User: I have a minibinder of 70 residues and its target, methanesulfonate monooxygenase from Alphaproteobacteria.

Target: MSNEEIRNIILLSCNSLDDHDFEGFLNLCVKGFKYTIKVFSPELLKDMVWLEHDYEGLKVLFEELPDHLQRNEKISRQLSYPLVETSAKKIKVTTNFCVYKTDLDGKSSIFCIGNYIDNVCYINNKYFLKERVVHLETRDLGIGLHVPI

Starting binder: DRRVDQLVEILRRVTDDEKIIREYEERAEANAANSSKRELAQMLVDVAQPRFDMYQRQAADLLVSRLLRQ

A model of the two together, with the target as the first chain:
Amino acid sequence: MSNEEIRNIILLSCNSLDDHDFEGFLNLCVKGFKYTIKVFSPELLKDMVWLEHDYEGLKVLFEELPDHLQRNEKISRQLSYPLVETSAKKIKVTTNFCVYKTDLDGKSSIFCIGNYIDNVCYINNKYFLKERVVHLETRDLGIGLHVPI
Amino acid sequence: DRRVDQLVEILRRVTDDEKIIREYEERAEANAANSSKRELAQMLVDVAQPRFDMYQRQAADLLVSRLLRQ
């Protein structure tokens, strides 16, 4: 059942972000946590790095989020069943996502789609996020992006 | 070089930092005779990425992608 505990960490991380419980999100992460947003460019044939933060960088980012963006739209993630791949040294979890935005009038729309590639570690009988790479399929997020994704 | 001029125009739409623009233009013109349009665009990304925030990176990526698809 360790895979279900691993899957629960992924699901809890996303619920925390949806609920703007950023302290709860960071509590699921190790202090060495790394967060990256990548977008593949077929025209340049490479992954483009759009955002890169460590734990402290994310903490600052969360503290600086504008209040009006937090009030005006509700973010809601829908996830695939997380695919867990365990090796001797590494727990890799791949999860597909669709992020929806719901405005004050109740209209829901797709904000972005992609997948998480998460590195999970086991410390003191508990699972933690060590790294998250967000691979966006969506290449135009418009104005008012709410990070992290 | 017309290709370099197009890529410099993209940079001007994304940033006001003349140091970034000049650094790219000098590098691109120095290599233009031996570079494809994609390689000149890659030089733009290399110069800009360490200095750009996420919104600038998205804008540059979209504009470069449109130019390369022409």

What does the site look like?

Model: The target offers strand residues, including Ile37, Met48, Val49, Trp50 and Leu51, beside loops carrying Glu43, Leu44 and the stretch from Arg139 to Leu145. The binder meets them with helix 3, through Arg38, Gln42 and Val45, and helix 4, from Met54 to Arg69. All structures and outcomes here are computed, and none has been confirmed by experiment. Each candidate is compared with the template, meaning the best design so far.

User: What is your verdict on Tyr55→Trp with Leu68→Lys: a help, a hindrance, or neither?

Model: A large predicted hindrance. In helix 4, Tyr55 rests on the target's Leu145, and Leu68 on its Glu43 and Leu44. The candidate cannot be placed reliably, so its contacts are unknown. A bulkier ring or a charge beside the target's leucine could be responsible.

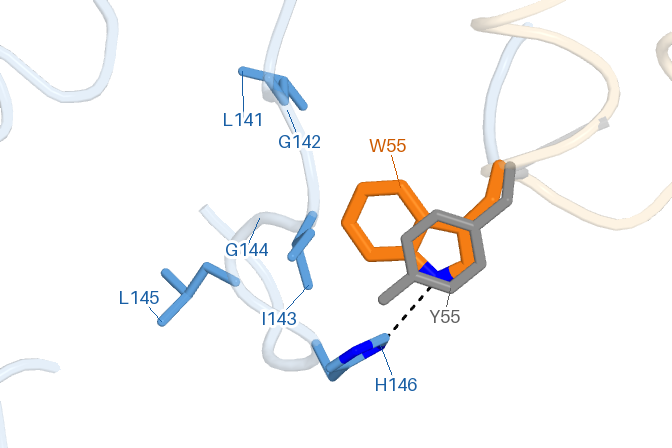
Tyr55→Trp beside target residues Leu141 to His146, with the old side chain gray, the new one orange and the target's residues blue. Only one of the repeated predictions is pictured each time, with dashes for its possible hydrogen bonds; the text goes by what most predictions agree on, which may be fewer bonds.

User: Should I prioritize Ala41→Thr, Leu62→Phe and Arg69→Glu together?

Model: No, predicted binding falls sharply, and no dependable complex emerges. Ala41 in helix 3 grazes the target's Leu44, while Leu62 lies against its Arg139 and Asp140. Arg69 forms a salt bridge with the target's Glu43, so glutamate might turn attraction into repulsion.

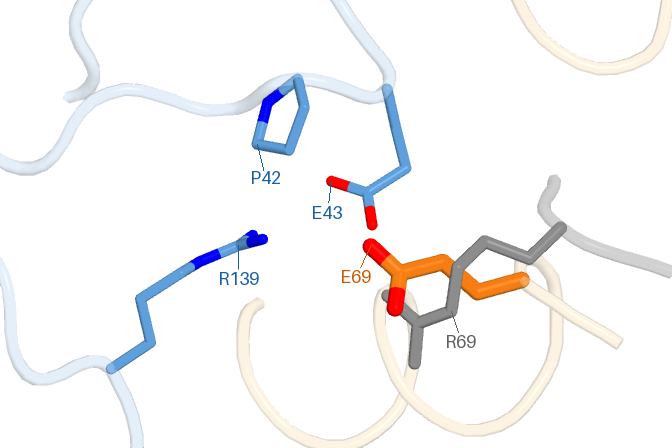
Arg69→Glu with the target's Pro42, Glu43 and Arg139.

User: Does Met54→Ile with Leu62→Val weaken or strengthen binding?

Model: It weakens predicted binding greatly. Met54 reaches a hydrophobic patch formed by the target's Ile37, Trp50, Leu51, Leu145 and Val147. Isoleucine loses Ile37 and Val147, and Val62 only brushes the target's Arg139. Both side chains may be too short, and a new hydrogen bond from binder Gln49 to the target's Val49 backbone does not compensate.

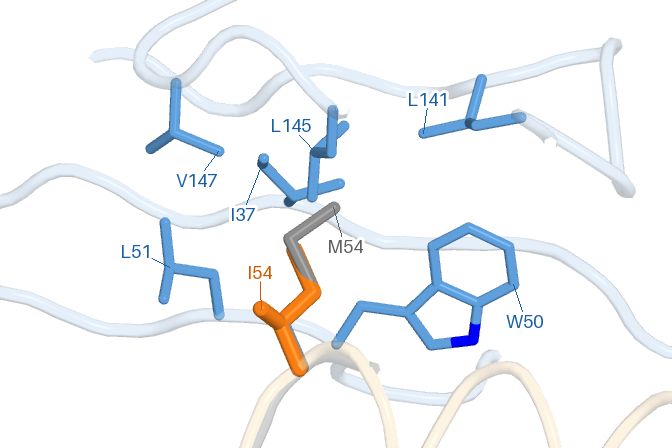
Met54→Ile among the target's Ile37, Trp50, Leu51, Leu145 and Val147.

User: If we introduce Ala41→Lys and Ser65→Tyr, should we expect improvement?

Model: No, expect a steep decline, with the binder's placement left uncertain. Ser65 in helix 4 hydrogen bonds to the target's Glu43 and Arg139. Tyrosine may not fit between them, though the long lysine near the target's Leu44 could also interfere.

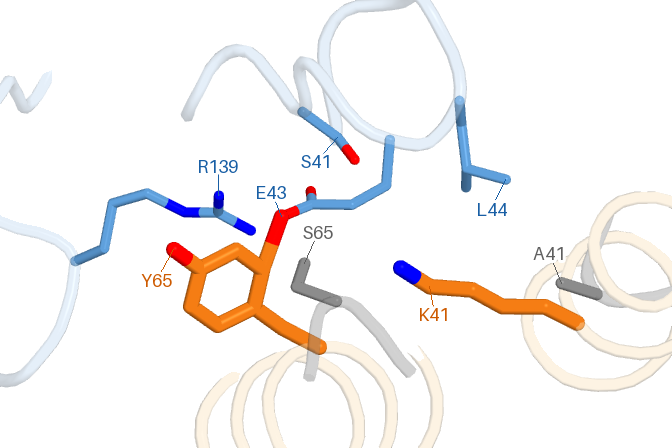
Ser65→Tyr and Ala41→Lys near the target's Ser41, Glu43, Leu44 and Arg139.

User: Is the combination of Arg38→Asn, Asp61→Ser and Leu68→Pro a gain or a loss?

Model: Seemingly a heavy loss, with no trustworthy arrangement predicted. The replacements remove Arg38, which hydrogen bonds to the target's Glu43 backbone, and Asp61, which pairs with its Arg139. Proline also tends to disrupt helices, so there are several plausible causes.

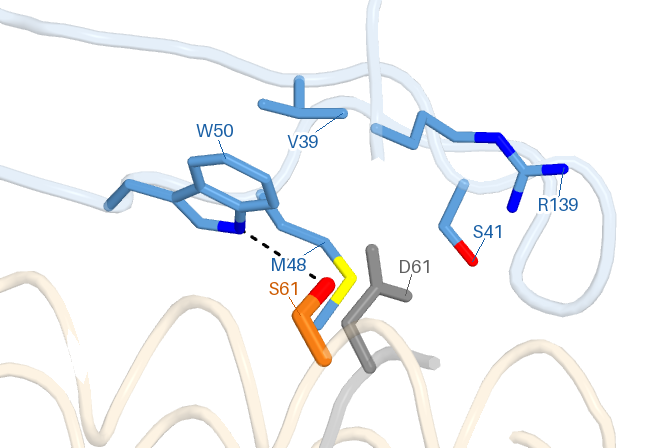
Asp61→Ser near the target's Met48, Trp50 and Arg139.

User: Is Ala28→Gly with Tyr55→Asp a help, a hindrance, or neither?

Model: A predicted help, and this candidate becomes the template, carrying both replacements. Position 28 in helix 2 has no lasting target contact either way. Asp55 sits against the target's Gly144, where tyrosine touched Leu145. A short polar side chain may suit that loop, but neither replacement can be credited alone. In this template, binder Asp61 touches the target's Met48 and hydrogen bonds to its Trp50.

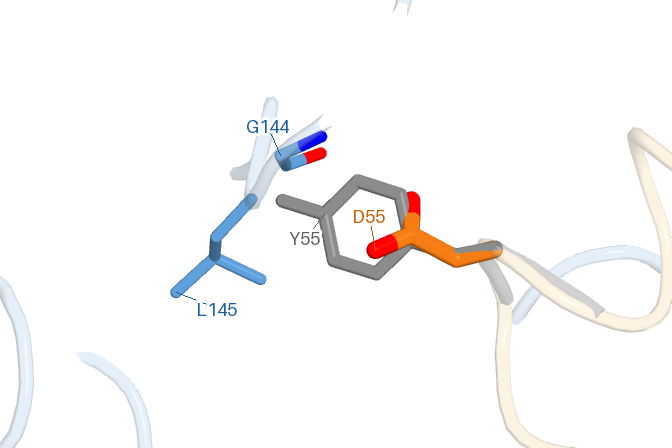
Tyr55→Asp beside the target's Gly144 and Leu145.

User: Should I prioritize a candidate with Gln49→Tyr, Met54→Tyr and Leu62→Tyr?

Model: No, predicted binding drops a long way. Tyr49 in helix 3 settles on the target's Met48, which glutamine only skims. Tyr54 adds the target's Leu141 and Leu145 but gives up Ile37 and Val147, perhaps because its hydroxyl suits the hydrophobic patch poorly. Tyr62 loses steady contact with the target altogether.

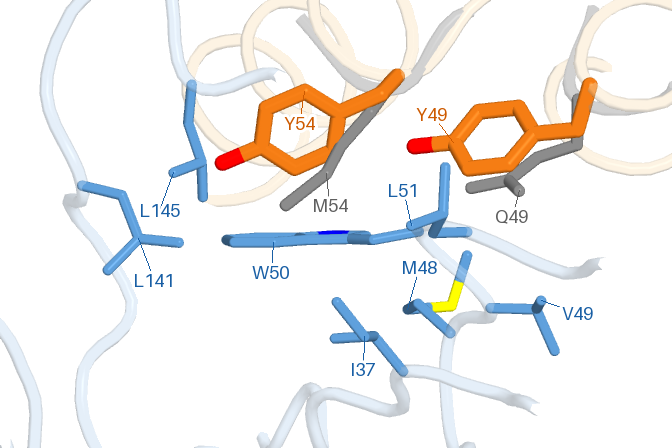
Met54→Tyr and Gln49→Tyr with the target's Ile37, Met48, Trp50, Leu51, Leu141 and Leu145.

User: Do Gln42→Asp and Asp61→Pro weaken or strengthen binding?

Model: They weaken it severely in the prediction, which finds no settled binding position. Gln42 normally leans on the target's Lys46. Proline cannot supply Asp61's hydrogen bond to the target's Trp50, and it probably distorts helix 4 in the middle of the interface.

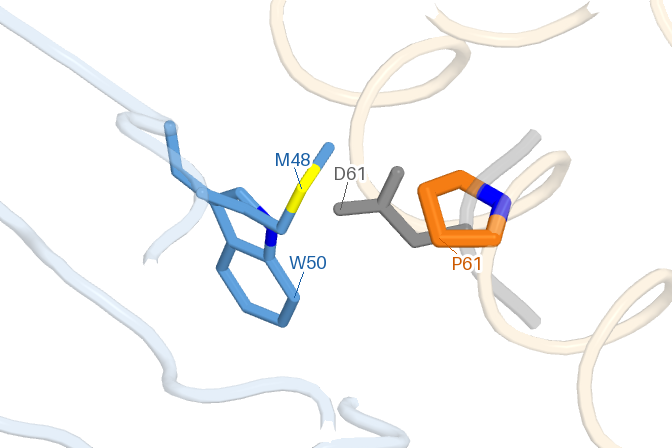
Asp61→Pro beside the target's Met48 and Trp50.

User: With Gln42→Asp and Met54→Ser, should we expect the binder to improve?

Model: No, expect a decline. Asp42 gains a salt bridge with the target's Lys46, but Ser54 hardly reaches its Trp50, Leu51 and Leu145. Binder Gln58 also loses its hydrogen bond to the target's Gly142 backbone. Leaving the hydrophobic patch unfilled probably costs more than the charge pair returns.

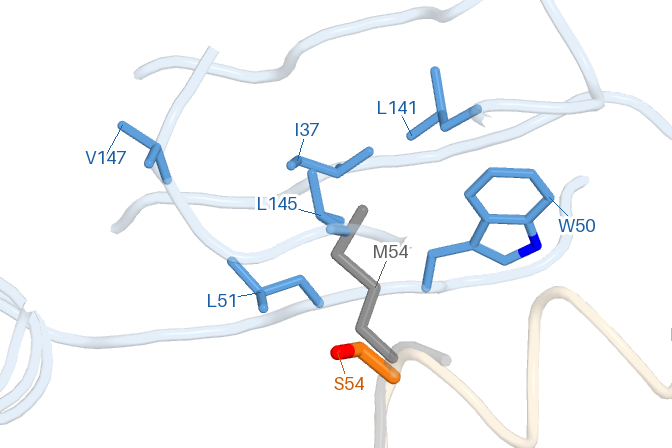
Met54→Ser facing the target's Ile37, Trp50, Leu51 and Leu145.

User: Would you call Ala41→Thr, Arg57→Lys and Arg69→Trp a gain or a loss?

Model: A large loss, as modelled. Thr41 gains contact with the target's Leu44, and Lys57 keeps arginine's contact with Trp50 and hydrogen bond to the Val49 backbone. Trp69 still touches the target's Glu43 but cannot form the salt bridge. The binder shifts, and although its Arg66 now pairs with the target's Asp140, contacts elsewhere fall away.

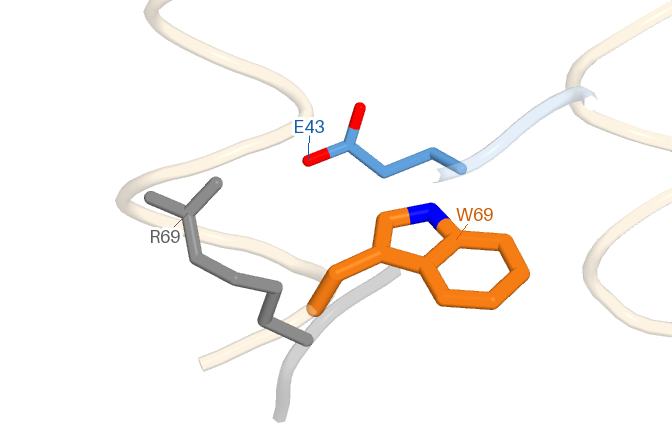
Arg69→Trp beside the target's Glu43.

User: What is your verdict on Asp61→Glu with Arg69→Gln?

Model: A major predicted hindrance. Glu61 keeps the charge and the contact with the target's Met48, but loses the hydrogen bond to Trp50, suggesting that length matters here. Gln69 trades the salt bridge with the target's Glu43 for a hydrogen bond, which may hold that acidic residue less well.

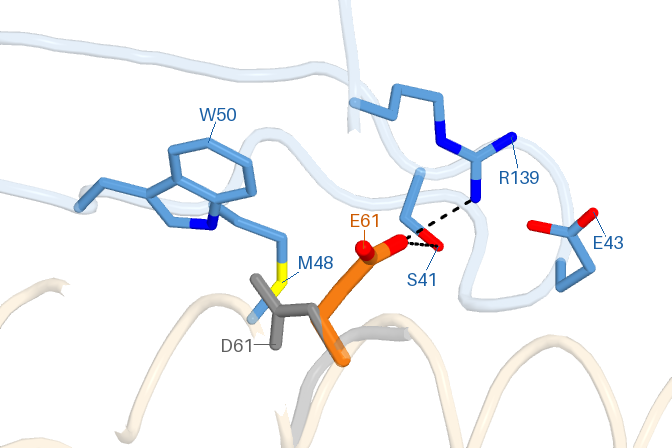
Asp61→Glu near the target's Glu43, Met48, Trp50 and Arg139.

User: Does Asp55→Tyr with Asp61→Phe deserve priority?

Model: No, computed binding is far lower. Tyr55 touches the target's Ile143 and Gly144, and Phe61 spreads across Val39, Ser41, Leu44, Met48, Trp50 and Arg139. However, the hydrogen bond to Trp50 goes, binder Met54 leaves the target's Ile37 and Val147, and binder Gln58 no longer rests on its Leu141. The rings seem to gain local contact at the expense of the neighbouring fit.

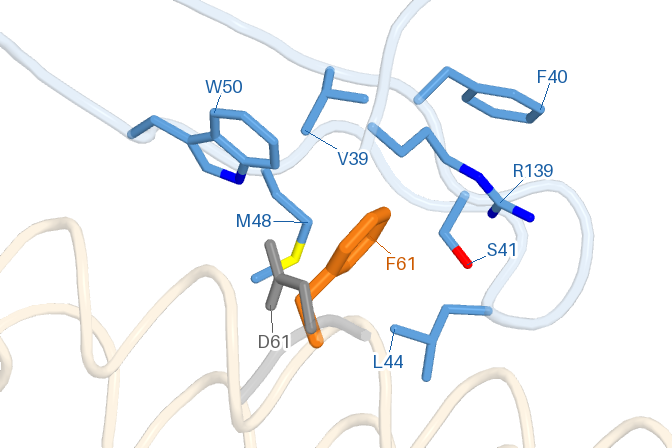
Asp61→Phe among the target's Val39, Ser41, Leu44, Met48, Trp50 and Arg139.

User: Does Arg38→Gln with Asp55→Glu strengthen binding or weaken it?

Model: It weakens predicted binding. Arg38 in helix 3 hydrogen bonds to the target's Glu43 backbone and lies along Leu44, whereas the shorter glutamine scarcely reaches either. Glu55 leaves the target's Gly144 and just grazes Leu145. Either loss of contact could explain the decline.

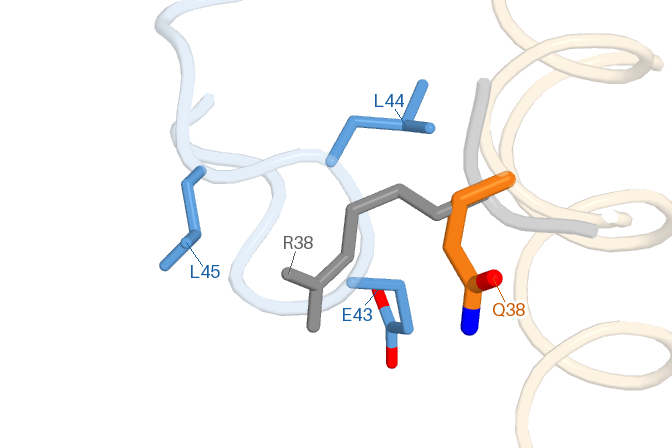
Arg38→Gln beside the target's Glu43, Leu44 and Leu45.

User: If we introduce Ile21→Val, Arg57→Lys and Ser65→Ile, is improvement likely?

Model: No, expect a large decline. Position 21 in helix 2 stays clear of the target, and Lys57 again preserves the contacts with the target's Val49 and Trp50. Ile65 presses on the target's Arg139 without serine's hydrogen bonds, while binder Leu62 loses touch with that arginine. Crowding at position 65 is plausible, though not isolated.

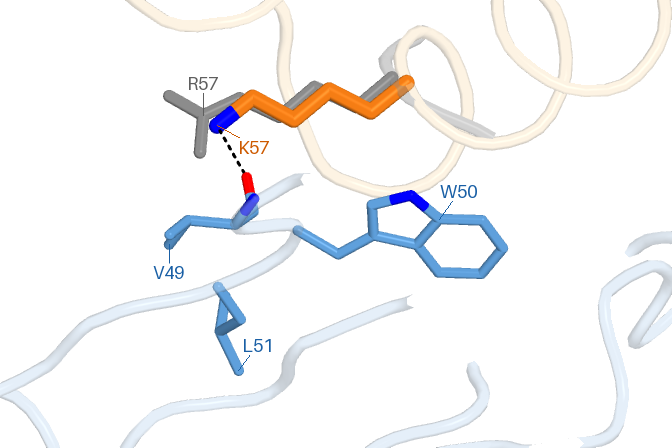
Arg57→Lys along the target's Val49, Trp50 and Leu51.

User: In your view, are Ala41→Val, Gln49→Asp and Arg57→Pro together a gain or a loss?

Model: Seemingly a severe loss, and the predicted docking is unreliable. Ala41 and Gln49 touch the target only lightly, whereas Arg57 hydrogen bonds to its Val49 backbone. Proline cannot make that bond and may kink helix 4, making it the likeliest cause.

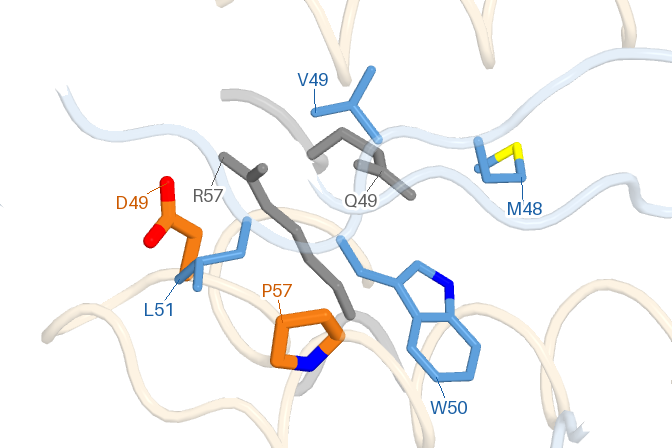
Arg57→Pro and Gln49→Asp beside the target's Met48, Val49, Trp50 and Leu51.

User: Do Gln42→Trp, Asp46→Leu and Arg57→Met help, hinder, or neither?

Model: They are predicted to hinder greatly, leaving no clear binding mode. Gln42 and, faintly, Asp46 meet the target's Lys46, and hydrophobic side chains may be poor partners for its charge. Methionine could still cover the target's Trp50, but it has no side-chain donor for the Val49 backbone.

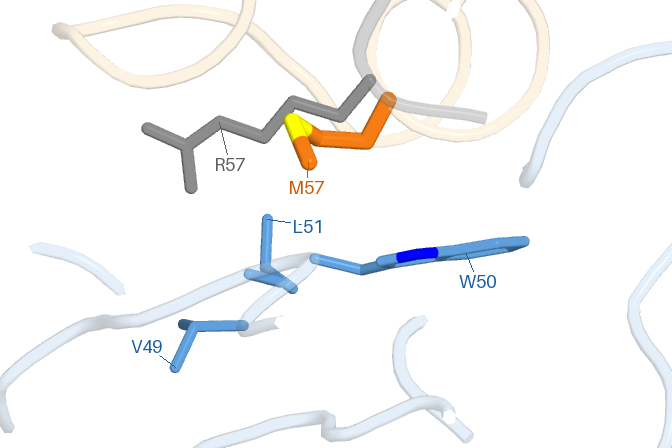
Arg57→Met facing the target's Val49, Trp50 and Leu51.

User: Should I prioritize Arg57→Tyr with Ser65→Arg?

Model: No, predicted binding falls steeply, and where the binder sits is unresolved. A rigid tyrosine may miss the target's Val49 backbone. Arginine at 65 might attract the target's Glu43, but it also puts bulk and positive charge next to its Arg139.

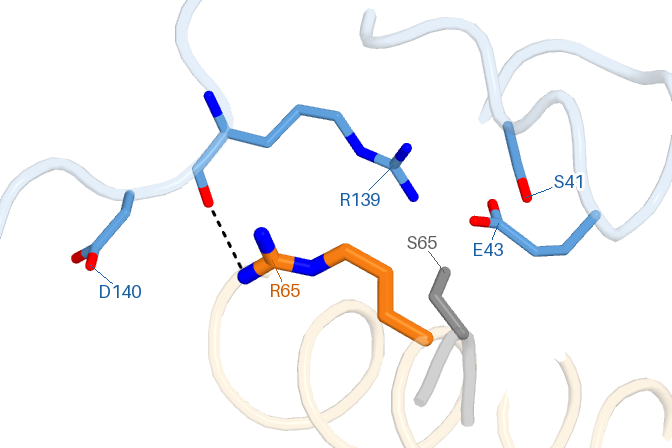
Ser65→Arg near the target's Ser41, Glu43, Arg139 and Asp140.

User: Is binding weaker or stronger with Asp61→Leu and Arg69→His?

Model: Much weaker, by prediction. Leu61 touches the target's Val39 and Met48 but loses the hydrogen bond to Trp50. His69 hydrogen bonds to the target's Glu43 without the salt bridge. Binder Met54 also withdraws from the target's Ile37, Leu51 and Val147, so the disturbance seems to extend along helix 4.

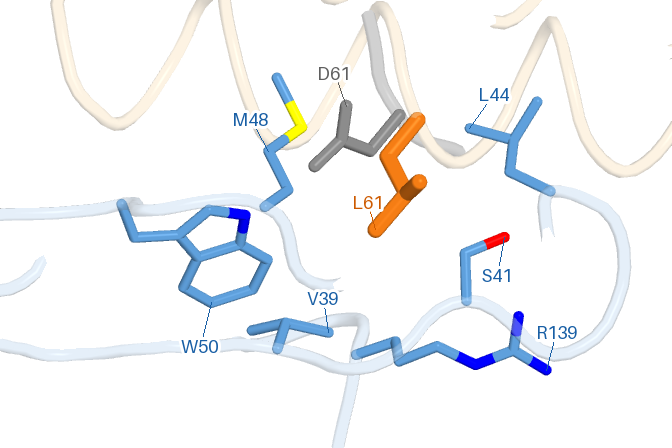
Asp61→Leu near the target's Val39, Met48, Trp50 and Arg139.

User: If we introduce Gln49→Phe, Met54→Phe and Ser65→Gly, should we expect the binder to improve?

Model: Yes, improvement is expected, and all three replacements enter the template. Phe49 rests on the target's Met48. Phe54 gives up the target's Leu51 and Val147 but adds Leu141 and keeps Trp50 and Ile37, the latter missed by isoleucine, tyrosine and serine. Gly65 drops serine's hydrogen bonds, and binder Leu62 leaves the target's Arg139 and Asp140, so those contacts appear dispensable here. Better hydrophobic filling may explain the gain, but no replacement is isolated.

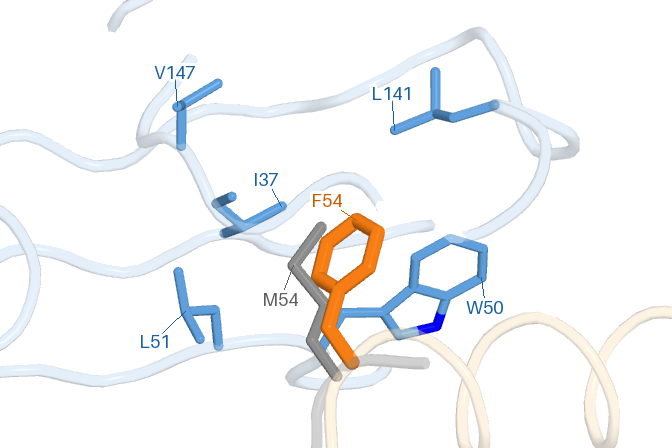
Met54→Phe among the target's Ile37, Trp50, Leu51, Leu141 and Val147.

User: Which design is best overall?

Model: That last template, carrying Ala28→Gly, Gln49→Phe, Met54→Phe, Tyr55→Asp and Ser65→Gly. It is predicted to bind far better than the starting binder, with a confidently modelled interface.

Final binder: DRRVDQLVEILRRVTDDEKIIREYEERGEANAANSSKRELAQMLVDVAFPRFDFDQRQAADLLVGRLLRQ

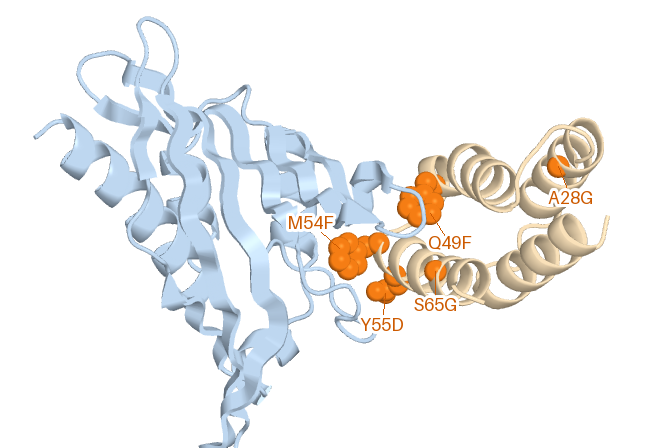
The whole final complex, with the target pale blue, the binder pale orange and the side chains that differ from the start as orange spheres.

User: What does this target want from a binder?

Model: The predictions favor a hydrophobic centre flanked by well-placed polar groups, although replacements always come in combinations, so individual preferences are inferences. At the centre, binder Phe54 meets the target's Ile37, Trp50 and Leu141, while Val45 and Phe49 cover its Met48.

Around them, the predictions favor long hydrogen bond donors that reach the target's backbone: Arg38 to Glu43, Arg57 to Val49 and Trp50, and Gln58 to Leu141 and Gly142. They also favor keeping Asp61, which in the final design touches the target's Trp50 and pairs with its Arg139, and Arg69, which pairs with its Glu43. Binder Leu68 adds contact with the target's Glu43 and Leu44. Position 55 fares best with a short aspartate, and position 65 with little or no side chain.

The patterns to avoid are proline in helix 4, bulk at 65, a short or hydroxyl-bearing side chain at 54, and giving up the charged residues at 57, 61 or 69 for extra surface contact.